Biochemist: Which surface does this 87-residue minibinder cover on its target, an OsmC family peroxiredoxin from Gammaproteobacteria?

The target sequence is MGHISTAVVREAGTSTSYNAVETEGHTFVMDEPESMGGTNIGPAPFSLIAAALGACTNMTLRMYADLKQLPLDEVDTEVTHSPSAEGHHFQRIITLTGALTDTQKQRLLEIANKCPVHQLLVSGAAVTSELSGEVA

The starting binder is SLNIHEVAKLIMRATSDLVAKAERDGVDTEKFVDEVIMALFRFLIGDSDEAFEKFVEDVLELFKKYMPNYYEEFKREVEELLKLLPN

Predicted starting complex, target first:
């Protein structure tokens, strides 16, 4: 059986959207922008999904560049999430820095599609729910 | 001793060096590299001793399939790297 990623998320503070997150030894705050009734002191849920896609993309491209010993000096990925007629749209804009040929750049763009978060977003996932028996 | 993630990193480095050698010898490595990356992701997501063992087997089979002239060198390197794991 595989690795289980866990996040414990608790309502905290005085705002209705303020949530304290602990995940595998890391802590941060999530919130909503003021236009959505939050206090904007942490990222909103879809913004964090966009960030996860960007990080996964960079890590995948680095893995490929290292395996091929390509001169990839930096990779920066901007991800935009927007609603669409089909539900959700994620646009990825990738900036590659280094002495790369056009062919190498095109291959890196194709490899970005192999990152697991990309694959999750395009294929979906099973979600199950249950209530805690006594205490959370 | 090293854990399975640290050893996998060393295996990937050994793989990368053999890819570079194969490319200098004129071998087209793109399909091999694609499949190695997918094998690495299956290991990282699986994240267990069993997933690691499967990863090693997968990369050995990928060398046999796509880079057979480099398989024996890779196998010897991996056998030494596996000794870095705890019992």
């Amino acid at each position: 059986m595989g690795h289980i990623s866990t996040a414990v998320v608790r309502e905290a503070g005085t705002s209705t959207s303020y949530n304290a997150v602990e995940t595998e030894g890391h802590t941060f705050v999530m919130d909503e922008p003021e236009s959505m009734g939050g206090t904007n002191i942490g990222p909103a849920p879809f913004s964090l999904i966009a960030a996860a896609l960007g990080a996964c993309t960079n890590m995948t491209l680095r893995m490929y560049a290292d395996l091929k010993q390509l001169p990839l000096d930096e990779v920066d990925t901007e991800v935009t999430h927007s609603p669409s007629a089909e539900g959700h749209h994620f646009q990825r804009i990738i900036t590659l820095t280094g002495a790369l040929t056009d062919t190498q750049k095109q291959r890196l763009l194709e490899i970005a599609n192999k990152c697991p978060v990309h694959q999750l977003l395009v294929s979906g996932a099973a979600v199950t729910s249950e209530l805690s028996g006594e205490v959370a | 001793s090293l854990n399975i993630h640290e050893v996998a990193k060393l295996i990937m480095r050994a793989t990368s060096d053999l890819v570079a050698k194969a490319e200098r010898d004129g071998v087209d490595t793109e399909k091999f590299v694609d499949e190695v990356i997918m094998a690495l992701f299956r290991f990282l997501i699986g994240d267990s001793d069993e997933a690691f063992e499967k990863f090693v087997e997968d990369v050995l089979e990928l060398f046999k399939k796509y880079m057979p002239n480099y398989y024996e060198e890779f196998k010897r390197e991996v056998e030494e790297l596996l000794k870095l794991l705890p019992n």

Structural biologist: Two binder helices cover a mostly helical patch. There the target presents hydrophobic M63, Y64, L67 and P116 alongside positively charged K68, R107 and K114, and its N-terminal loop also makes contact. All structures and outcomes here are computed predictions, not laboratory measurements.

Biochemist: What does G46→V do? This glycine ends binder helix 2 and shares a backbone hydrogen bond with target H3.

Structural biologist: The variant ranks about level with the start, which remains the current lead. Valine keeps that bond, which needs no side chain, and rests against target G2 without apparent benefit.

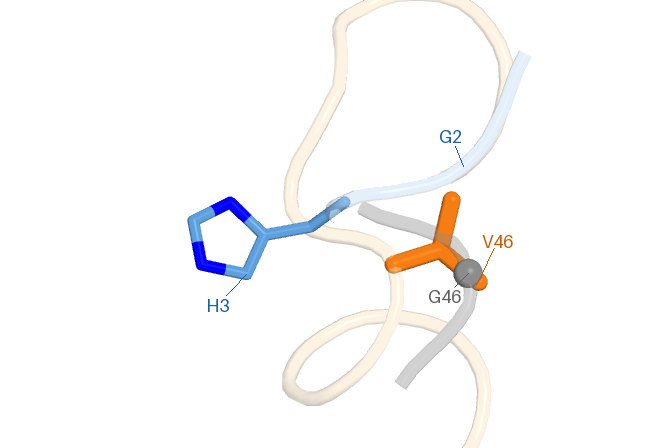
G46→V beside target G2 and H3, with the old side chain gray, the new one orange and target residues blue. Dashes in these pictures mark polar contacts in a single prediction; some don't hold up in repeat predictions, and the text doesn't count them.

Biochemist: In binder helix 1, T15 lies against target L67. What about T15→F?

Structural biologist: Predicted affinity falls sharply. Phenylalanine still meets L67, but binder S16 loses hydrogen bonds to the target's D66 backbone and Q69, and binder D17 loses its bond to Q69. The bulky ring probably displaces this stretch of helix.

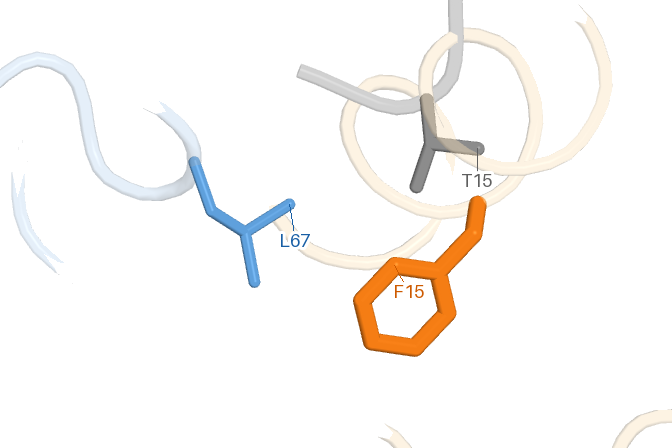
T15→F beside target L67.

Biochemist: And T29→D, in helix 2, where threonine only grazes target K68?

Structural biologist: The ranking hardly moves. Aspartate makes no lasting target contact. Binder D28 gains a salt bridge to K68, while binder E30 loses its bonds to target K68 and Y64, so the changes may offset each other.

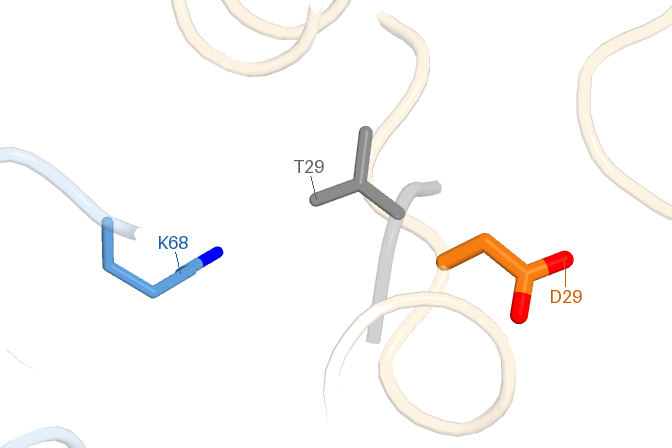
T29→D with target K68.

Biochemist: V33, also in helix 2, nestles among target Y64, L67 and K68. How does V33→M fare?

Structural biologist: It ranks far lower. Methionine touches the same three residues, but binder T15 leaves L67, and binder E30 loses its bonds to Y64 and K68 while gaining a backbone hydrogen bond to target R107. The longer side chain likely crowds a space that suits valine.

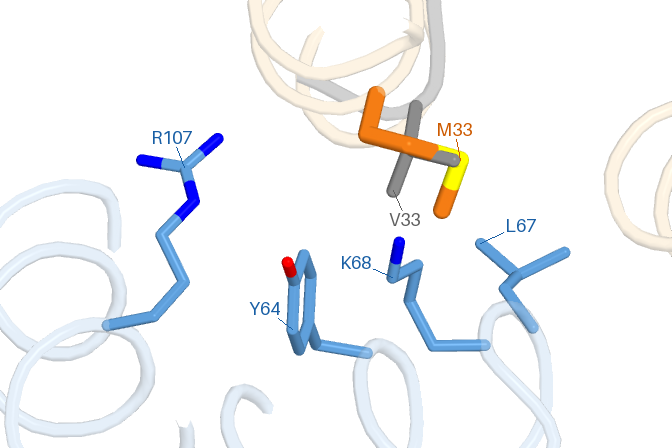
V33→M among target Y64, L67, K68 and R107.

Biochemist: Binder E30 hydrogen-bonds to target Y64 and forms salt bridges with K68 and R107. What happens with E30→F?

Structural biologist: The substitution is predicted to diminish binding. The ring leans on R107 but replaces none of those polar bonds. Since T29→D tolerates losing the Y64 and K68 links, the R107 bridge, or simply negative charge here, may matter more.

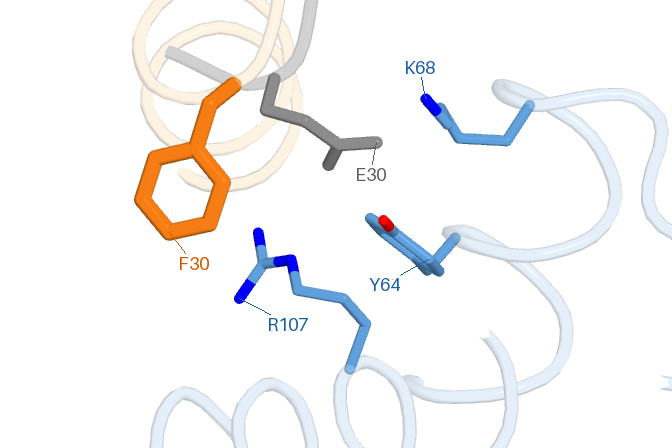
E30→F with target Y64, K68 and R107.

Biochemist: Back in helix 1, D17 hydrogen-bonds to target Q69. What about D17→S?

Structural biologist: Predicted affinity is essentially unchanged. Serine only brushes Q69, which suggests that the bond contributes little.

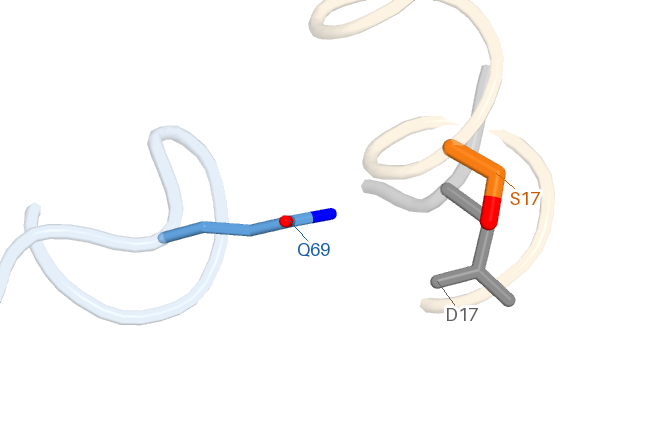
D17→S beside target Q69.

Biochemist: V19, on the same helix, sits at the fringe of target L67 and K68. How does V19→R compare?

Structural biologist: It underperforms in silico. Arginine hydrogen-bonds to the backbone of both residues and lies along K68, bringing two positive charges together. Repulsion plausibly outweighs the added bonds.

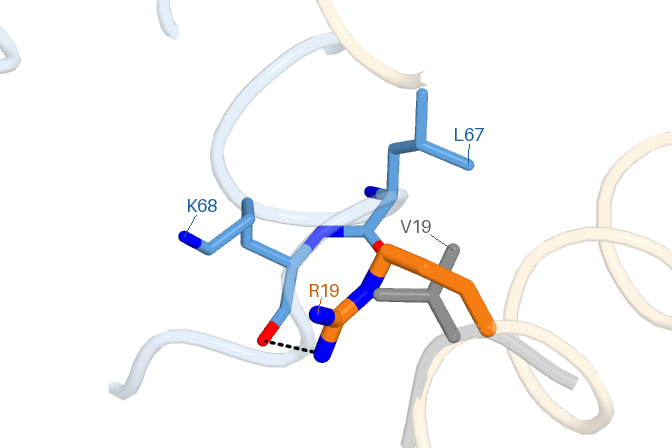
V19→R with target L67 and K68.

Biochemist: What if D17→H replaces the binder aspartate that bonds to target Q69?

Structural biologist: That ranks about the same, so the start is still the current lead. Histidine makes only glancing contact with Q69, and again the hydrogen bond seems dispensable.

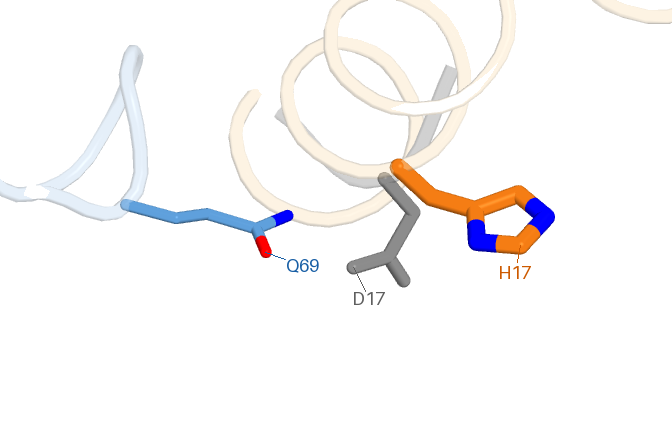
D17→H beside target Q69.

Biochemist: In helix 2, D34 forms a salt bridge with target R107 and rests against K114. What does D34→E do?

Structural biologist: It is predicted to boost binding, and this variant becomes the current lead. Glutamate bridges to both R107 and K114 and touches target I111. Its extra methylene probably gives the charge enough reach for both partners. Elsewhere, binder E30 and I37 gain packing against target Y64 and M63 respectively, while binder I45 loses contact with target P116.

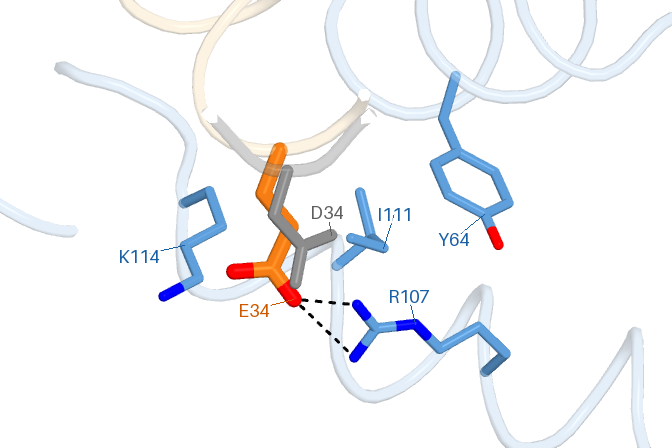
D34→E among target Y64, R107, I111 and K114.

Biochemist: With E34 in place, how about E23→R? That helix 1 glutamate lies against target K68 and pairs with its charge.

Structural biologist: The variant ranks far below the current lead. Arginine still contacts K68, but the salt bridge gives way to neighboring positive charges, the likely source of the penalty.

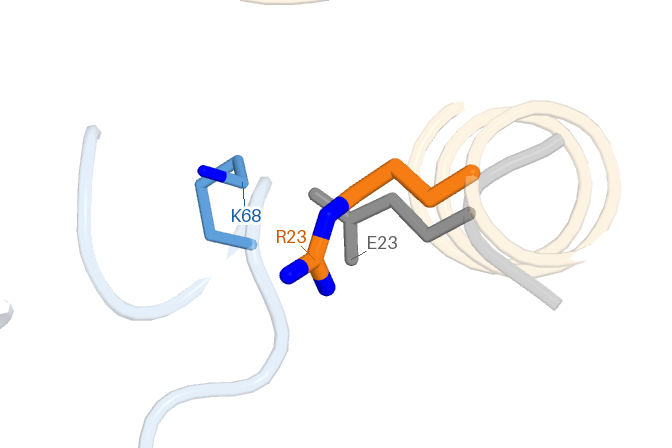
E23→R beside target K68.

Biochemist: Binder S16 touches target L67 and hydrogen-bonds to Q69 and the backbone of D66 and L67. What follows from S16→D?

Structural biologist: A steep fall in predicted affinity. Aspartate keeps only the packing against L67, and binder D17 also loses its bond to Q69. Serine's hydroxyl can donate a hydrogen bond to a backbone carbonyl, whereas a charged carboxylate cannot, which probably explains why the network comes apart.

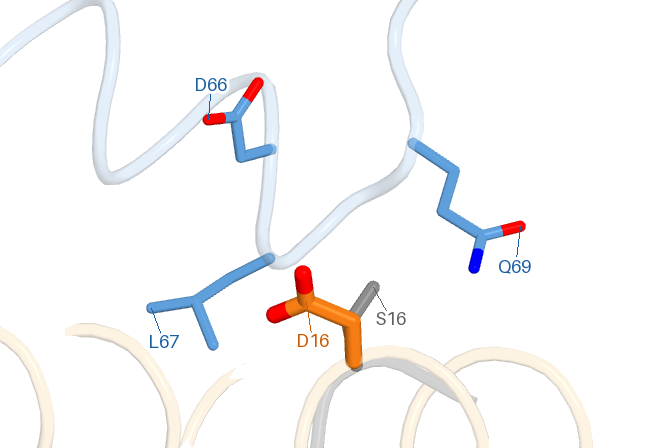
S16→D with target D66, L67 and Q69.

Biochemist: F41, in helix 2, sits against target T60, M63 and P116. Where does F41→M rank?

Structural biologist: Roughly even with the current lead, which stays. Methionine keeps M63 and P116 but not T60, and binder E30 and I37 lose packing against target Y64 and L67 respectively. A flexible hydrophobic chain seems an adequate stand-in for the ring.

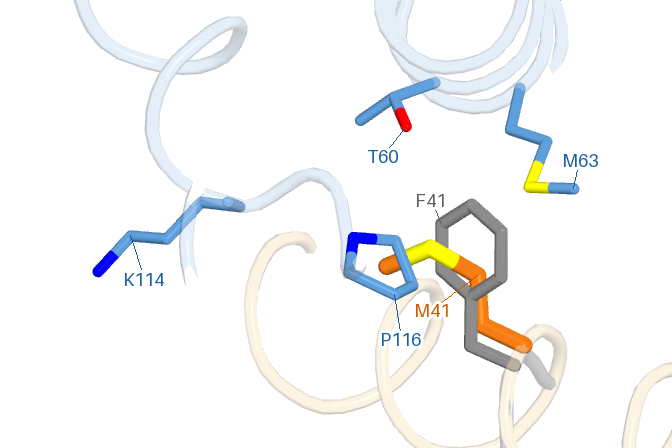
F41→M among target T60, M63, K114 and P116.

Biochemist: And V33→W, at the binder valine that contacts target Y64, L67 and K68?

Structural biologist: It underperforms badly in silico. The prediction yields no reliable binding arrangement, so there are no new contacts to interpret. Together with the methionine variant, it suggests there is little room for a larger side chain.

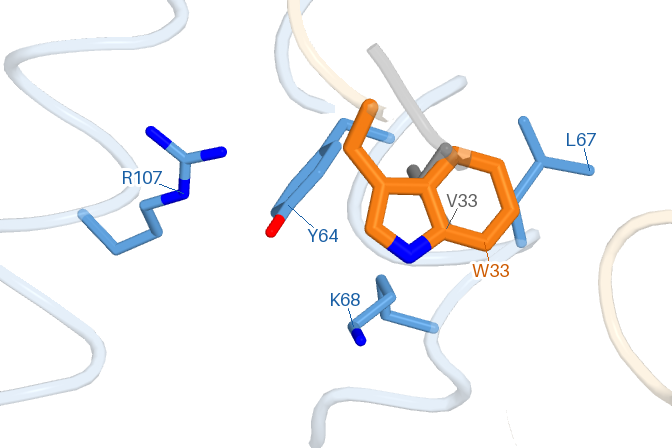
V33→W with target Y64, L67, K68 and R107.

Biochemist: What about F41→W, changing the binder ring that meets target T60, M63 and P116?

Structural biologist: Predicted affinity rises, and W41 joins E34 in the current lead. Tryptophan keeps M63 and P116, extends to target C56 and M59, and hydrogen-bonds to T60. Binder I45 regains target P116, and E34 adds packing against target K114. The indole appears to suit this broad hydrophobic patch by covering more of it while offering a hydrogen-bond donor.

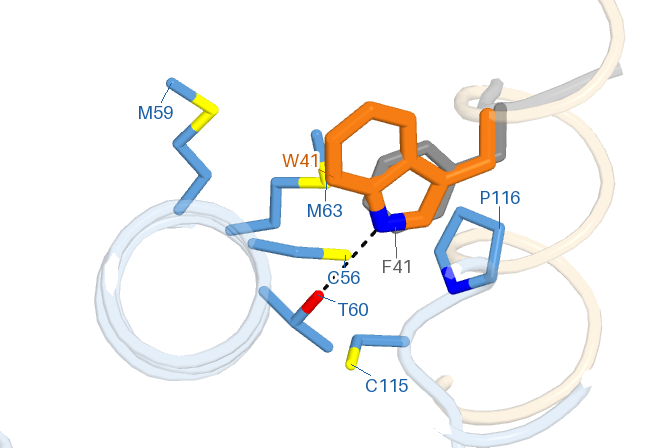
F41→W among target C56, M59, T60, M63, C115 and P116.

Biochemist: Binder D17 still bonds to target Q69 in that design. How does D17→M do?

Structural biologist: There is no appreciable shift in rank. Methionine scarcely reaches Q69, consistent with a position that tolerates quite different side chains.

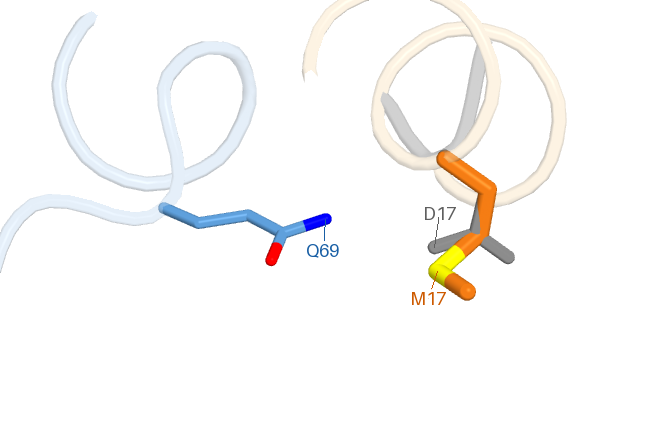
D17→M beside target Q69.

Biochemist: Binder W41 covers target C56, M59, M63 and P116 and bonds to T60. What is the effect of W41→Q?

Structural biologist: The variant ranks lower. Glutamine preserves a hydrogen bond to T60 and contact with M63 and P116, but gives up C56 and M59. Tryptophan's advantage therefore seems to depend on its broad nonpolar surface, with the hydrogen bond alone insufficient.

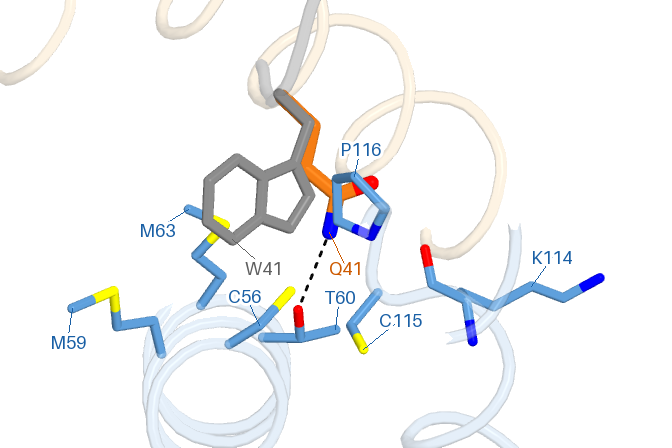
W41→Q among target C56, M59, T60, M63, K114, C115 and P116.

Biochemist: D47, in the binder loop after helix 2, rests against target H3. What about D47→N?

Structural biologist: Predicted binding holds about steady, and the substitution is not kept. Asparagine also touches H3, so the charge appears unnecessary there.

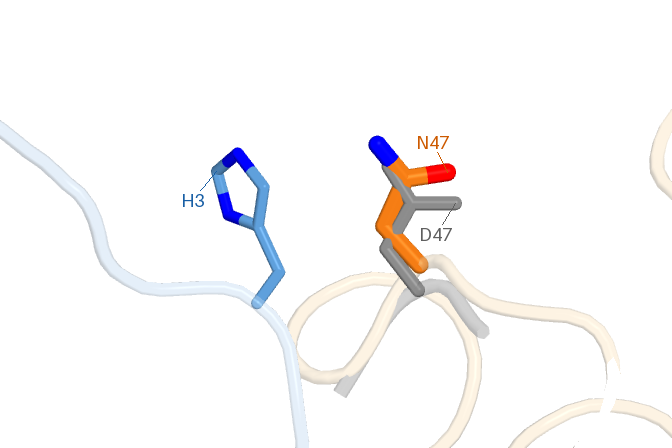
D47→N beside target H3.

Biochemist: Which design comes out best overall?

Structural biologist: The one carrying D34→E and F41→W. It ranks far higher than the start, and its interface is predicted with confidence.

Its sequence is SLNIHEVAKLIMRATSDLVAKAERDGVDTEKFVEEVIMALWRFLIGDSDEAFEKFVEDVLELFKKYMPNYYEEFKREVEELLKLLPN

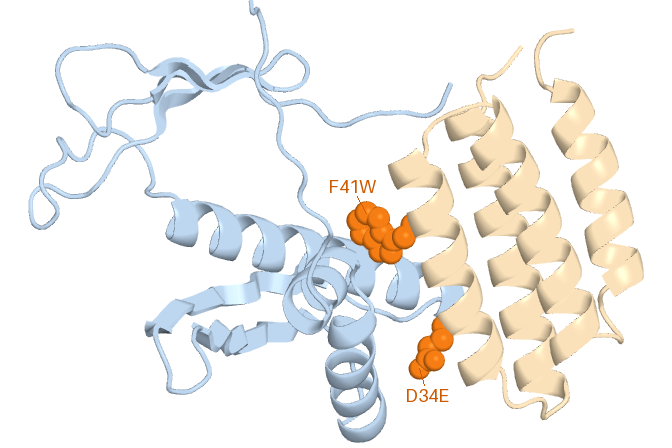
The final complex, with the target pale blue, the binder pale orange and the side chains from D34→E and F41→W as orange spheres.

Biochemist: So what does this target want from a binder?

Structural biologist: The predictions favor a hydrophobic face on helix 2 with carefully matched sizes: compact valine at binder position 33, against target Y64, L67 and K68, and broad tryptophan at 41, spanning target C56, M59, M63 and P116. Binder M12, V36, I37, L40 and I45 supply further packing, though no variant tests them.

Around that core, they favor glutamates at binder positions 23, 30 and 34, facing target K68, R107 and K114, and a small hydrogen-bond donor, serine, at 16. Binder positions 17, 29, 46 and 47 tolerate the substitutions tried. The changes to avoid in the binder, by these predictions, are extra bulk at 15 or 33, positive charge at 19 or 23, aspartate at 16, an aromatic ring replacing the acid at 30, and a smaller polar side chain at 41.